Mutating an antibody Fv against a DUF503 domain-containing protein

Our target comes from a DUF503 domain-containing protein of a Gammaproteobacteria bacterium: MNTEELDQRREGARLIMDRCRRLARKFDVALKSVEWKENLEDEHSVFTLVVNIESDSAEIQLAESELRAYCAGKTTQGTDAKLESALNKRY

Our starting binder is an antibody Fv: VH: EVQLLESGGGLVQPGGSLRLSCAASGLTFSHYYMTWVRQAPGKGLEWVSGIEPLGGRIYYADSVKGRFTISRDNSKNTLYLQMNSLRAEDTAVYYCAKEDNLSGSFDYWGQGTLVTVSS VL: DIQMTQSPSSLSASVGDRVTITCRSSQGIRKTLAWYQQKPEKAPQSLIYAASNLQSGVPSRFSGSGSGTDFTLTISNLQPEDFATYYCQQTKDDSSTFGGGTKVEIK

Structure prediction before any mutation:
């Protein structure tokens, strides 16, 4: 894994967390925290975002390539849909 | 220390254009939503526009849609506001502000730059 | 858009007073509300975020409360440096909005 790809992963991961926080505010969800289960420096093909809501939690699995694509502004609609589902899965 | 410095304000005739800049330092600029807020003389604060960290999503107040364009250049740590078709009611001090990613509040503000639209 | 109605628009008070400023949103926003202080000829400064949390460096005589649609900023033991204009802001939507402001004047 080269330095440029790792930087894109880190930035994508950060943007996804920030998007989750913003969507939680927009949809009136009591978000306690959002964090990655794995160390972003480690070699994984899939990363798990843990979304902790006041009453419960949800996990979202995202491909490593999805994090890098999010950094480039690609597939954001699909990733956002996963975030929205996690924030609303209380039905 | 986070610093935001606006520039580009001035006197312009109705129908004219101006471009405002906001130079940012002391932060990783590309991580934050950035915002323009204006204040007409003797009046309250009015949110004008906001932009995502990488420029993907952009938001405008109805009062400026179609006339103002927000943009950012993350390689220069600079936020911009292109203002076209200016009207007298656009006269205001224009502030740039940084959004706190957790709360959505504006935790750092620039000093403002005055835009006067007058014949 | 979420509209923010702030009251009163101005008030007169003396040093040592307790003052209360209210802000009402046109729809529920839970606790996604911020308060700002602005002194003449100065940029606004963040005072309270998430309805009730004091920004770093803000004196404890400031407090915020409320949830949903009704919010209150309280200044206990008003000091000379507290004479300023105060604004609420909803931080729920991407298109944010401010209240009309409350000017606190010395009497």
């Amino acid at each position: 894994m080269n330095t440029e790809e790792l930087d894109q992963r880190r930035e994508g991961a950060r943007l996804i967390m920030d998007r989750c926080r913003r969507l939680a505010r927009k949809f009136d969800v009591a978000l306690k925290s959002v964090e990655w289960k794995e160390n972003l420096e480690d070699e994984h093909s899939v990363f798990t975002l843990v979304v902790n809501i006041e009453s419960d939690s949800a996990e979202i699995q995202l491909a490593e390539s999805e994090l890098r694509a999010y950094c480039a502004g690609k597939t954001t609609q699909g990733t956002d849909a996963k975030l929205e589902s996690a924030l609303n899965k209380r039905y | 220390e986070v610093q935001l410095l606006e520039s580009g304000g001035g006197l312009v005739q109705p129908g004219g254009s101006l471009r405002l800049s906001c130079a940012a330092s002391g932060l990783t600029f590309s991580h934050y939503y950035m915002t323009w807020v204006r204040q007409a003389p003797g009046k309250g604060l009015e949110w004008v526009s906001g932009i995502e960290p990488l420029g993907g999503r952009i938001y405008y107040a109805d009062s400026v849609k179609g006339r103002f364009t927000i943009s950012r250049d993350n390689s220069k740590n600079t936020l911009y506001l292109q203002m076209n078709s200016l009207r007298a009611e656009d006269t205001a001090v224009y502030y740039c502000a940084k959004e706190d990613n957790l709360s959505g509040s504006f935790d750092y503000w620039g000093q403002g730059t005055l835009v006067t639209v007058s014949s | 858009d979420i509209q923010m109605t702030q009251s009163p628009s101005s008030l007169s008070a003396s040093v040592g007073d307790r003052v209360t400023i209210t802000c009402r949103s046109s729809q529920g926003i839970r606790k996604t509300l911020a308060w700002y202080q602005q002194k003449p000829e100065k940029a606004p400064q963040s005072l309270i975020y998430a309805a009730s949390n004091l920004q770093s460096g803000v004196p404890s005589r400031f407090s915020g409360s409320g949830s949903g649609t009704d919010f209150t900023l309280t200044i206990s033991n008003l000091q000379p440096e507290d004479f300023a204009t105060y604004y609420c802001q909803q931080t729920k939507d991407d298109s944010s909005t401010f209240g009309g402001g409350t000017k606190v004047e010395i009497k």

The site is mostly helical and rich in positive charge. Target R14, R19, R21, R22, R25 and K26 lie along it, interspersed with acidic E11 and D18 and hydrophobic L15, and a loop carrying D28 follows. Target Y70 through D80 supply a neighbouring patch.

We call antibody residues heavy or light and number them sequentially along each chain. Each variant is compared with the parent sequence, meaning the best design so far. All the structures and effects we discuss come from computation, not from experiment.

1. We begin with heavy H31M in CDR-H1 and heavy G104N in CDR-H3, and the predicted effect is strongly negative. In the parent, the histidine hydrogen-bonds to target R14 and rests against it, while the glycine just grazes target R25. The variant cannot be placed reliably on the target. A lost bond or crowding near R25 could be responsible.

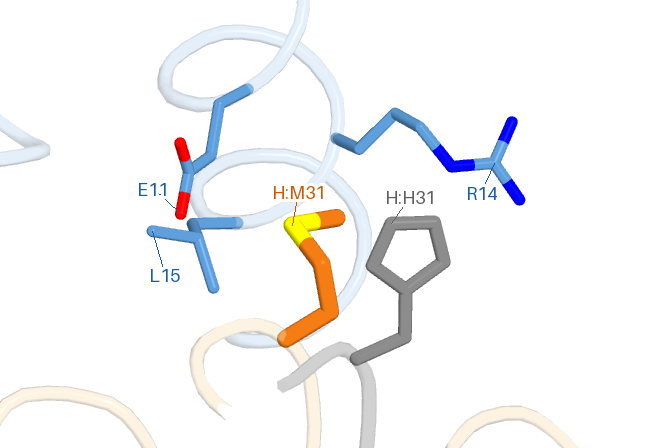
Heavy H31M, with the old side chain in gray, the new one in orange, and target E11, R14 and L15 in blue. Only one of the repeated predictions is pictured each time, with dashes for its possible hydrogen bonds; the text counts only contacts that most of the models share.

2. Heavy N101D in CDR-H3, together with light T91P in CDR-L3, is predicted to bind far worse. Heavy N101 hydrogen-bonds to target D18, and both original residues make backbone hydrogen bonds to target R25. No dependable complex emerges, so we can only infer that aspartate repels D18 or that proline distorts the light-chain loop.

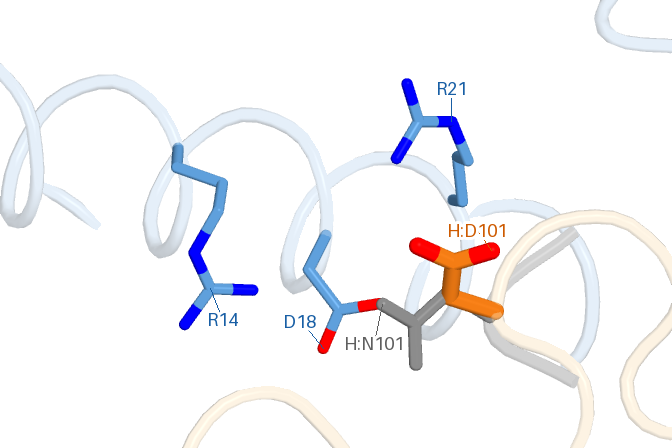
Heavy N101D beside target R14, D18 and R21.

3. Heavy E52D, in CDR-H2, is predicted to be neutral. Neither acid holds a consistent contact with the target here, which may be why shortening the side chain matters little. We keep the parent sequence.

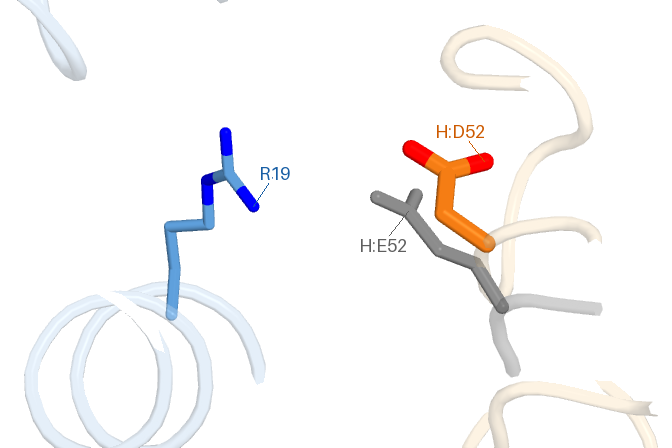
Heavy E52D with target R19.

4. With heavy H31R and heavy N101S, predicted affinity rises. The arginine gives up the hydrogen bond to target R14 but still lies against it, despite their like charges, and forms a salt bridge with target E11. The smaller serine preserves the asparagine's contacts with target D18 and R25. Elsewhere, heavy Y33 gains a hydrogen bond to target R19. We cannot divide the credit, and both mutations enter the parent sequence.

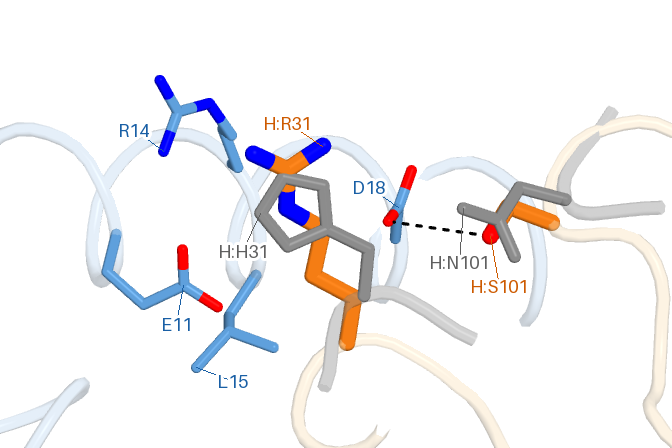
Heavy H31R and N101S with target E11, R14, L15 and D18.

5. Heavy Y33F in CDR-H1 and heavy L54G in CDR-H2 leave predicted affinity about the same. Phenylalanine still sits against target R22 but lacks the hydroxyl to bond with target R19. Glycine loses the leucine's contact with target L15 and only brushes target G73. These losses seem tolerable, or offset, and the parent stays.

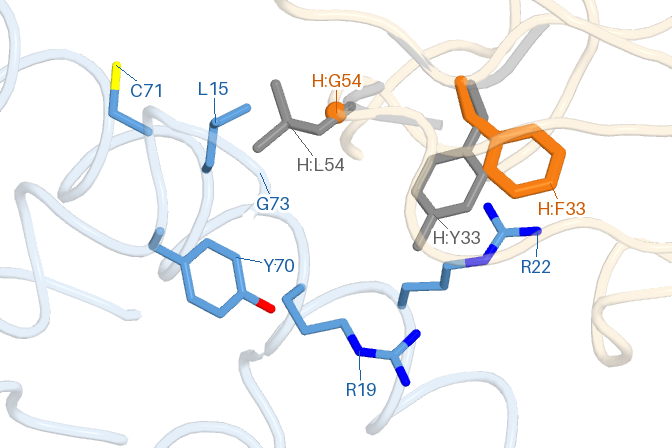
Heavy Y33F and L54G among target L15, R19, R22, Y70, C71 and G73.

6. For heavy Y33V alone, the predicted effect is neutral. Valine keeps the contact with target R22 and loses the hydrogen bond to target R19, while heavy E52 gains a salt bridge to R22. One interaction may compensate for the other. The mutation is not adopted here.

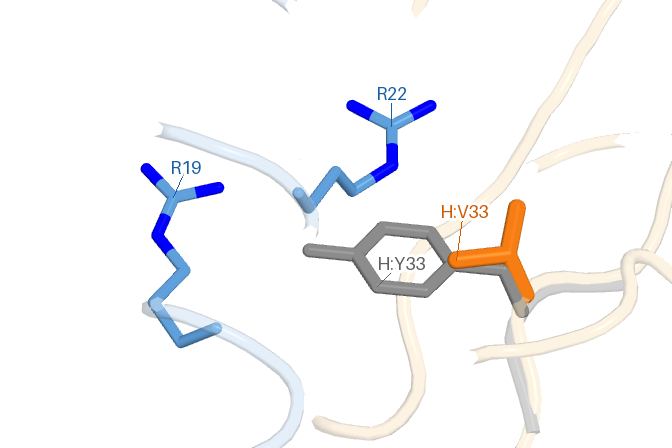
Heavy Y33V beside target R19 and R22.

7. Heavy Y33T with heavy S101R is strongly disfavored by the calculation. Threonine replaces the tyrosine's contacts with a hydrogen bond to target R22, which heavy E52 again reaches. The new arginine forms a salt bridge with target D18, but comes close to target R14 and R21, and the backbone bond to target R25 disappears. Since heavy position 33 tolerates other residues, suspicion falls on this long, positive side chain among like charges.

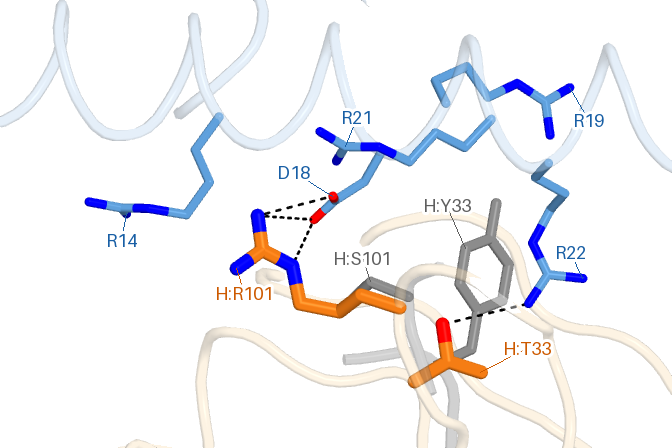
Heavy S101R and Y33T with target R14, D18, R19, R21 and R22.

8. When we combine light T32S in CDR-L1 with light K92R in CDR-L3, predicted affinity falls. Lacking threonine's methyl group, serine scarcely reaches target R25. Arginine keeps the lysine's contacts with target K26, including the bond to its backbone, but no longer rests on target D28. Looser packing at either position could explain the decline.

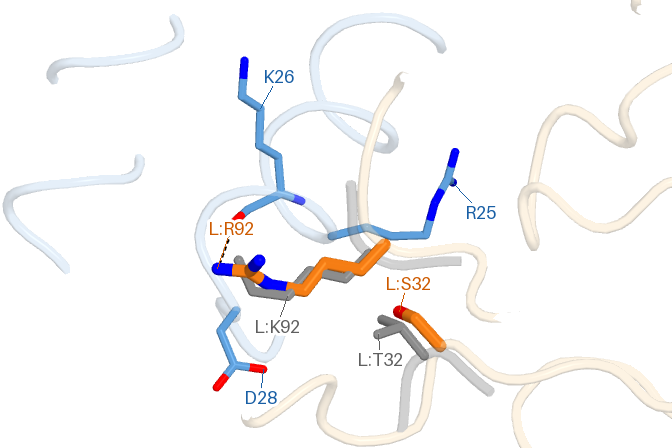
Light K92R and T32S near target R25, K26 and D28.

9. Heavy R31Y, paired with heavy R57Q in CDR-H2, is predicted to be highly deleterious. Tyrosine lies against target E11 and R14 but cannot form the salt bridge to E11. Glutamine loses the salt bridge to target D80 and most of the contact with target R19. Even on this basic surface, pairing with the acids seems to outweigh relief from repulsion.

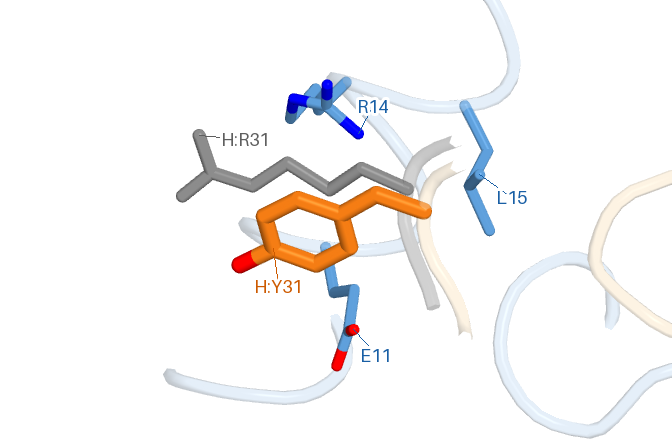
Heavy R31Y with target E11, R14 and L15.

10. Next come heavy L102Y in CDR-H3 and light D94R in CDR-L3, and predicted affinity falls sharply. In the parent, the leucine leans on target R21 and makes a backbone bond to target R25, while the aspartate forms salt bridges with target R22 and K26. The variant has no trustworthy bound structure. Charge reversal is a plausible cause, though the bulkier tyrosine may contribute.

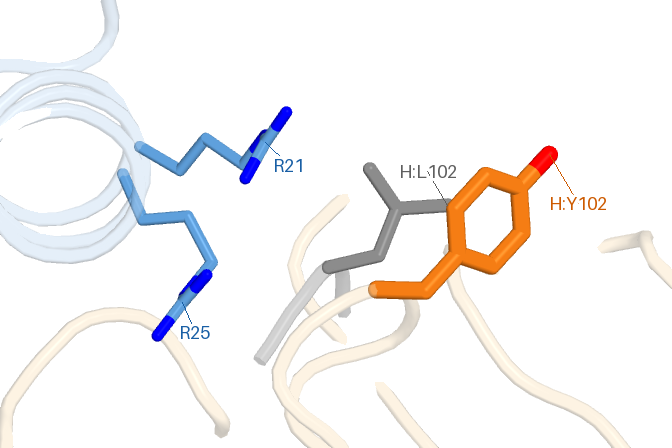
Heavy L102Y, superimposed on the parent's pose, with target R21 and R25.

11. Heavy R57Y on its own is predicted to bind worse. Tyrosine stays against target R19 and removes the like-charge pairing, but the salt bridge to target D80 becomes a hydrogen bond. Farther away, light R30 trades its contact with target A30 for a bond to the backbone of target D28. We infer that D80 prefers a charged partner.

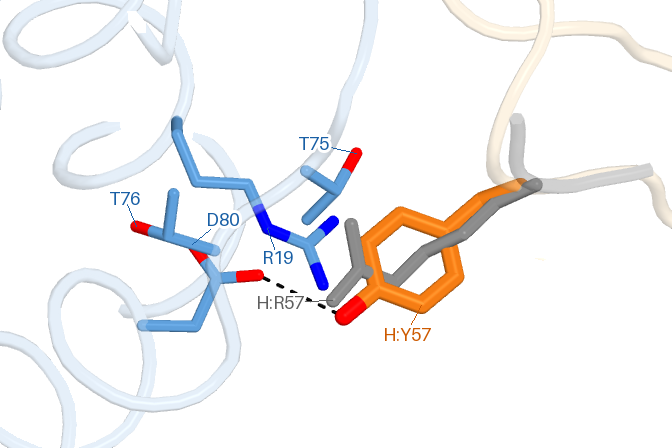
Heavy R57Y among target R19, T75, T76 and D80.

12. The calculation disfavors light I29L with light T32I, both in CDR-L1. Locally little changes: light position 29 still skims target D28, and light position 32 still meets target R25. However, light K92 loses its hydrogen bond to the backbone of target K26, so the cost may be indirect.

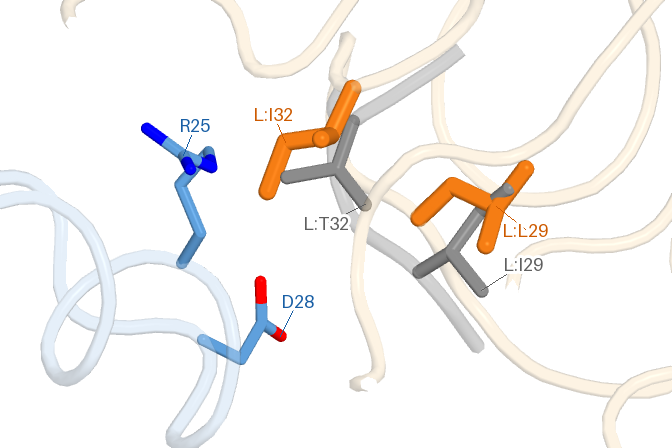
Light T32I and I29L beside target R25 and D28.

13. For heavy S30I and heavy R31D in CDR-H1, the predicted effect is strongly negative. Isoleucine, like serine, stays at the fringe of the interface. Aspartate gains a salt bridge and a backbone hydrogen bond with target R14, but now faces target E11 with a like charge, and heavy S101 loses its bond to target D18. Satisfying one charge apparently fails to repay the disruption around it.

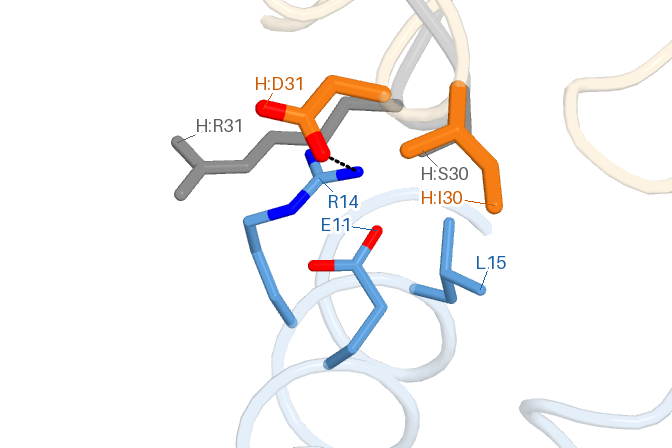
Heavy R31D and S30I with target E11, R14 and L15.

14. Light K92N alone is predicted to bind far worse. The lysine lies along target K26 and D28 and hydrogen-bonds to the K26 backbone, whereas with asparagine no convincing binding arrangement is found. Since arginine retains the K26 contacts in variant 8, length, positive charge or both probably matter.

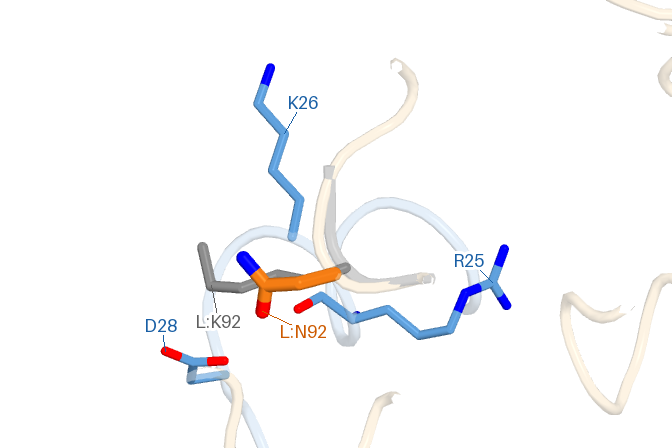
Light K92N, overlaid on the parent's pose, with target R25, K26 and D28.

15. Heavy G56N in CDR-H2, with light T32N, is favored by the calculation. Where glycine has no stable contact, heavy N56 hydrogen-bonds to target T76. Light N32 rests against target R25, as threonine does. The added bond is an appealing explanation, but neither mutation is tested alone. Both join the parent sequence.

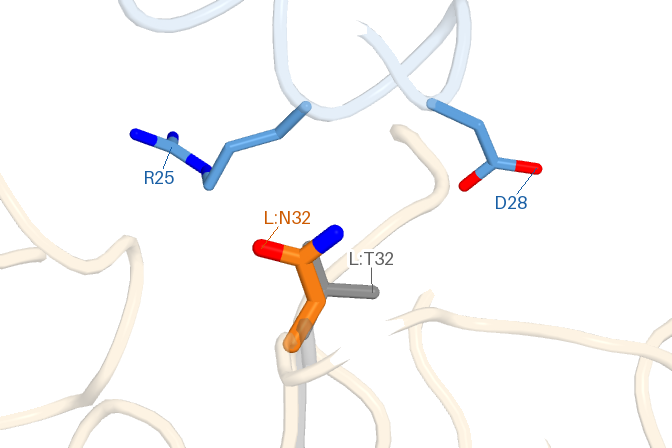
Light T32N near target R25 and D28.

16. With heavy R57Y and light T91D, predicted affinity falls steeply. In the parent, the arginine engages target R19 and D80, and the threonine makes a backbone bond to target R25. The variant's placement is too uncertain to read contacts from. Heavy R57Y alone is less damaging in variant 11, which suggests that the aspartate adds to the harm, although the parent differs.

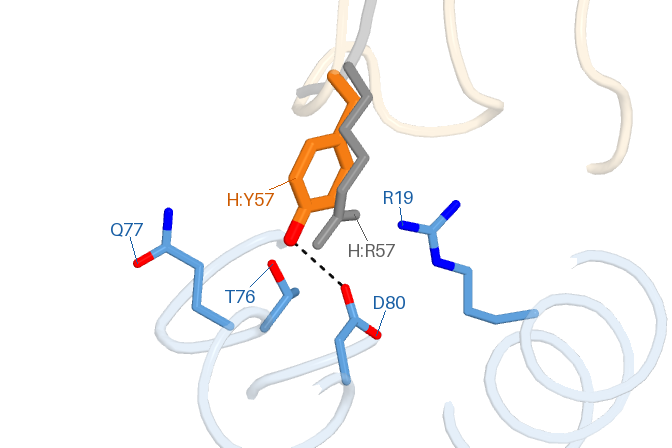
Heavy R57Y with target R19, T76, Q77 and D80.

17. Heavy Y33V, now made on the current parent, is predicted to be beneficial. Both side chains contact target R22, but this time the tyrosine has no hydrogen bond to target R19 to lose, which may explain the difference from variant 6. New packing also appears between heavy L54 and target Y70, and between light D94 and target K26. We keep the mutation.

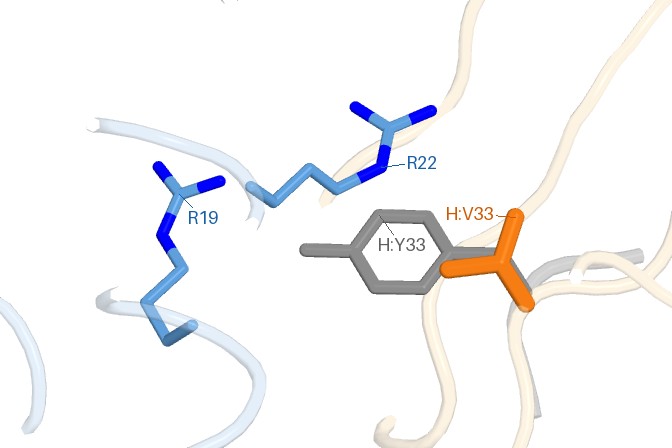
Heavy Y33V with target R19 and R22.

The best design carries heavy H31R, Y33V, G56N and N101S, plus light T32N. Its interface is modelled with confidence, and it is predicted to bind far better than the start: VH: EVQLLESGGGLVQPGGSLRLSCAASGLTFSRYVMTWVRQAPGKGLEWVSGIEPLGNRIYYADSVKGRFTISRDNSKNTLYLQMNSLRAEDTAVYYCAKEDSLSGSFDYWGQGTLVTVSS VL: DIQMTQSPSSLSASVGDRVTITCRSSQGIRKNLAWYQQKPEKAPQSLIYAASNLQSGVPSRFSGSGSGTDFTLTISNLQPEDFATYYCQQTKDDSSTFGGGTKVEIK

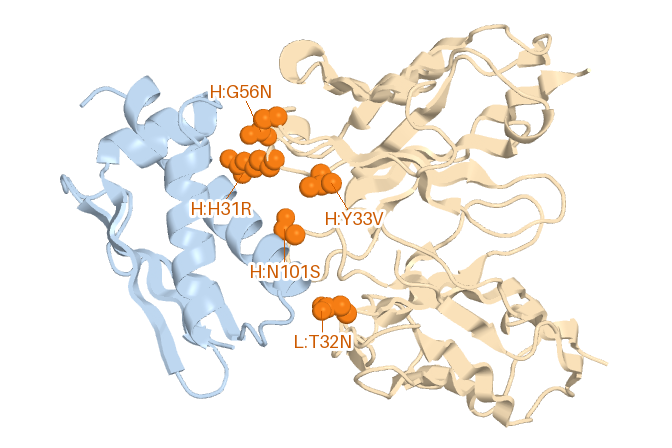
The whole final complex, with the target in pale blue, the binder in pale orange, and side chains that differ from the start as orange spheres.

So what does this target want? At its basic centre, the predictions favor acids: heavy E52 pairs with target R19 and R22, heavy E99 with target R22 and R25, and light D94 with target R22 and K26. Target R25 also takes backbone hydrogen bonds from heavy S101, heavy L102 and light T91.

Toward the edges, they favor long, positive side chains, with heavy R57 reaching target D80 and light K92 reaching target K26 and D28. Arginine also appears to suit heavy position 31, against target R14, although its salt bridge to target E11 is absent from the final model.

Elsewhere, the favored design places compact polar residues at heavy 101, heavy 56 and light 32, facing target D18, T76 and R25 respectively, though each arrives with a partner mutation. Heavy P53 and L54 cover target L15, and valine at heavy 33 helps in one background while being neutral in another.

The clearest changes to avoid, by these predictions, are asparagine at light 92 and tyrosine at heavy 57. The paired mutations also caution against a charge at heavy 101, charge reversal at light 94 or heavy 31, and proline or aspartate at light 91. Overall, the calculations favor matching each side chain to its immediate neighbours over simply adding acid to face a basic surface.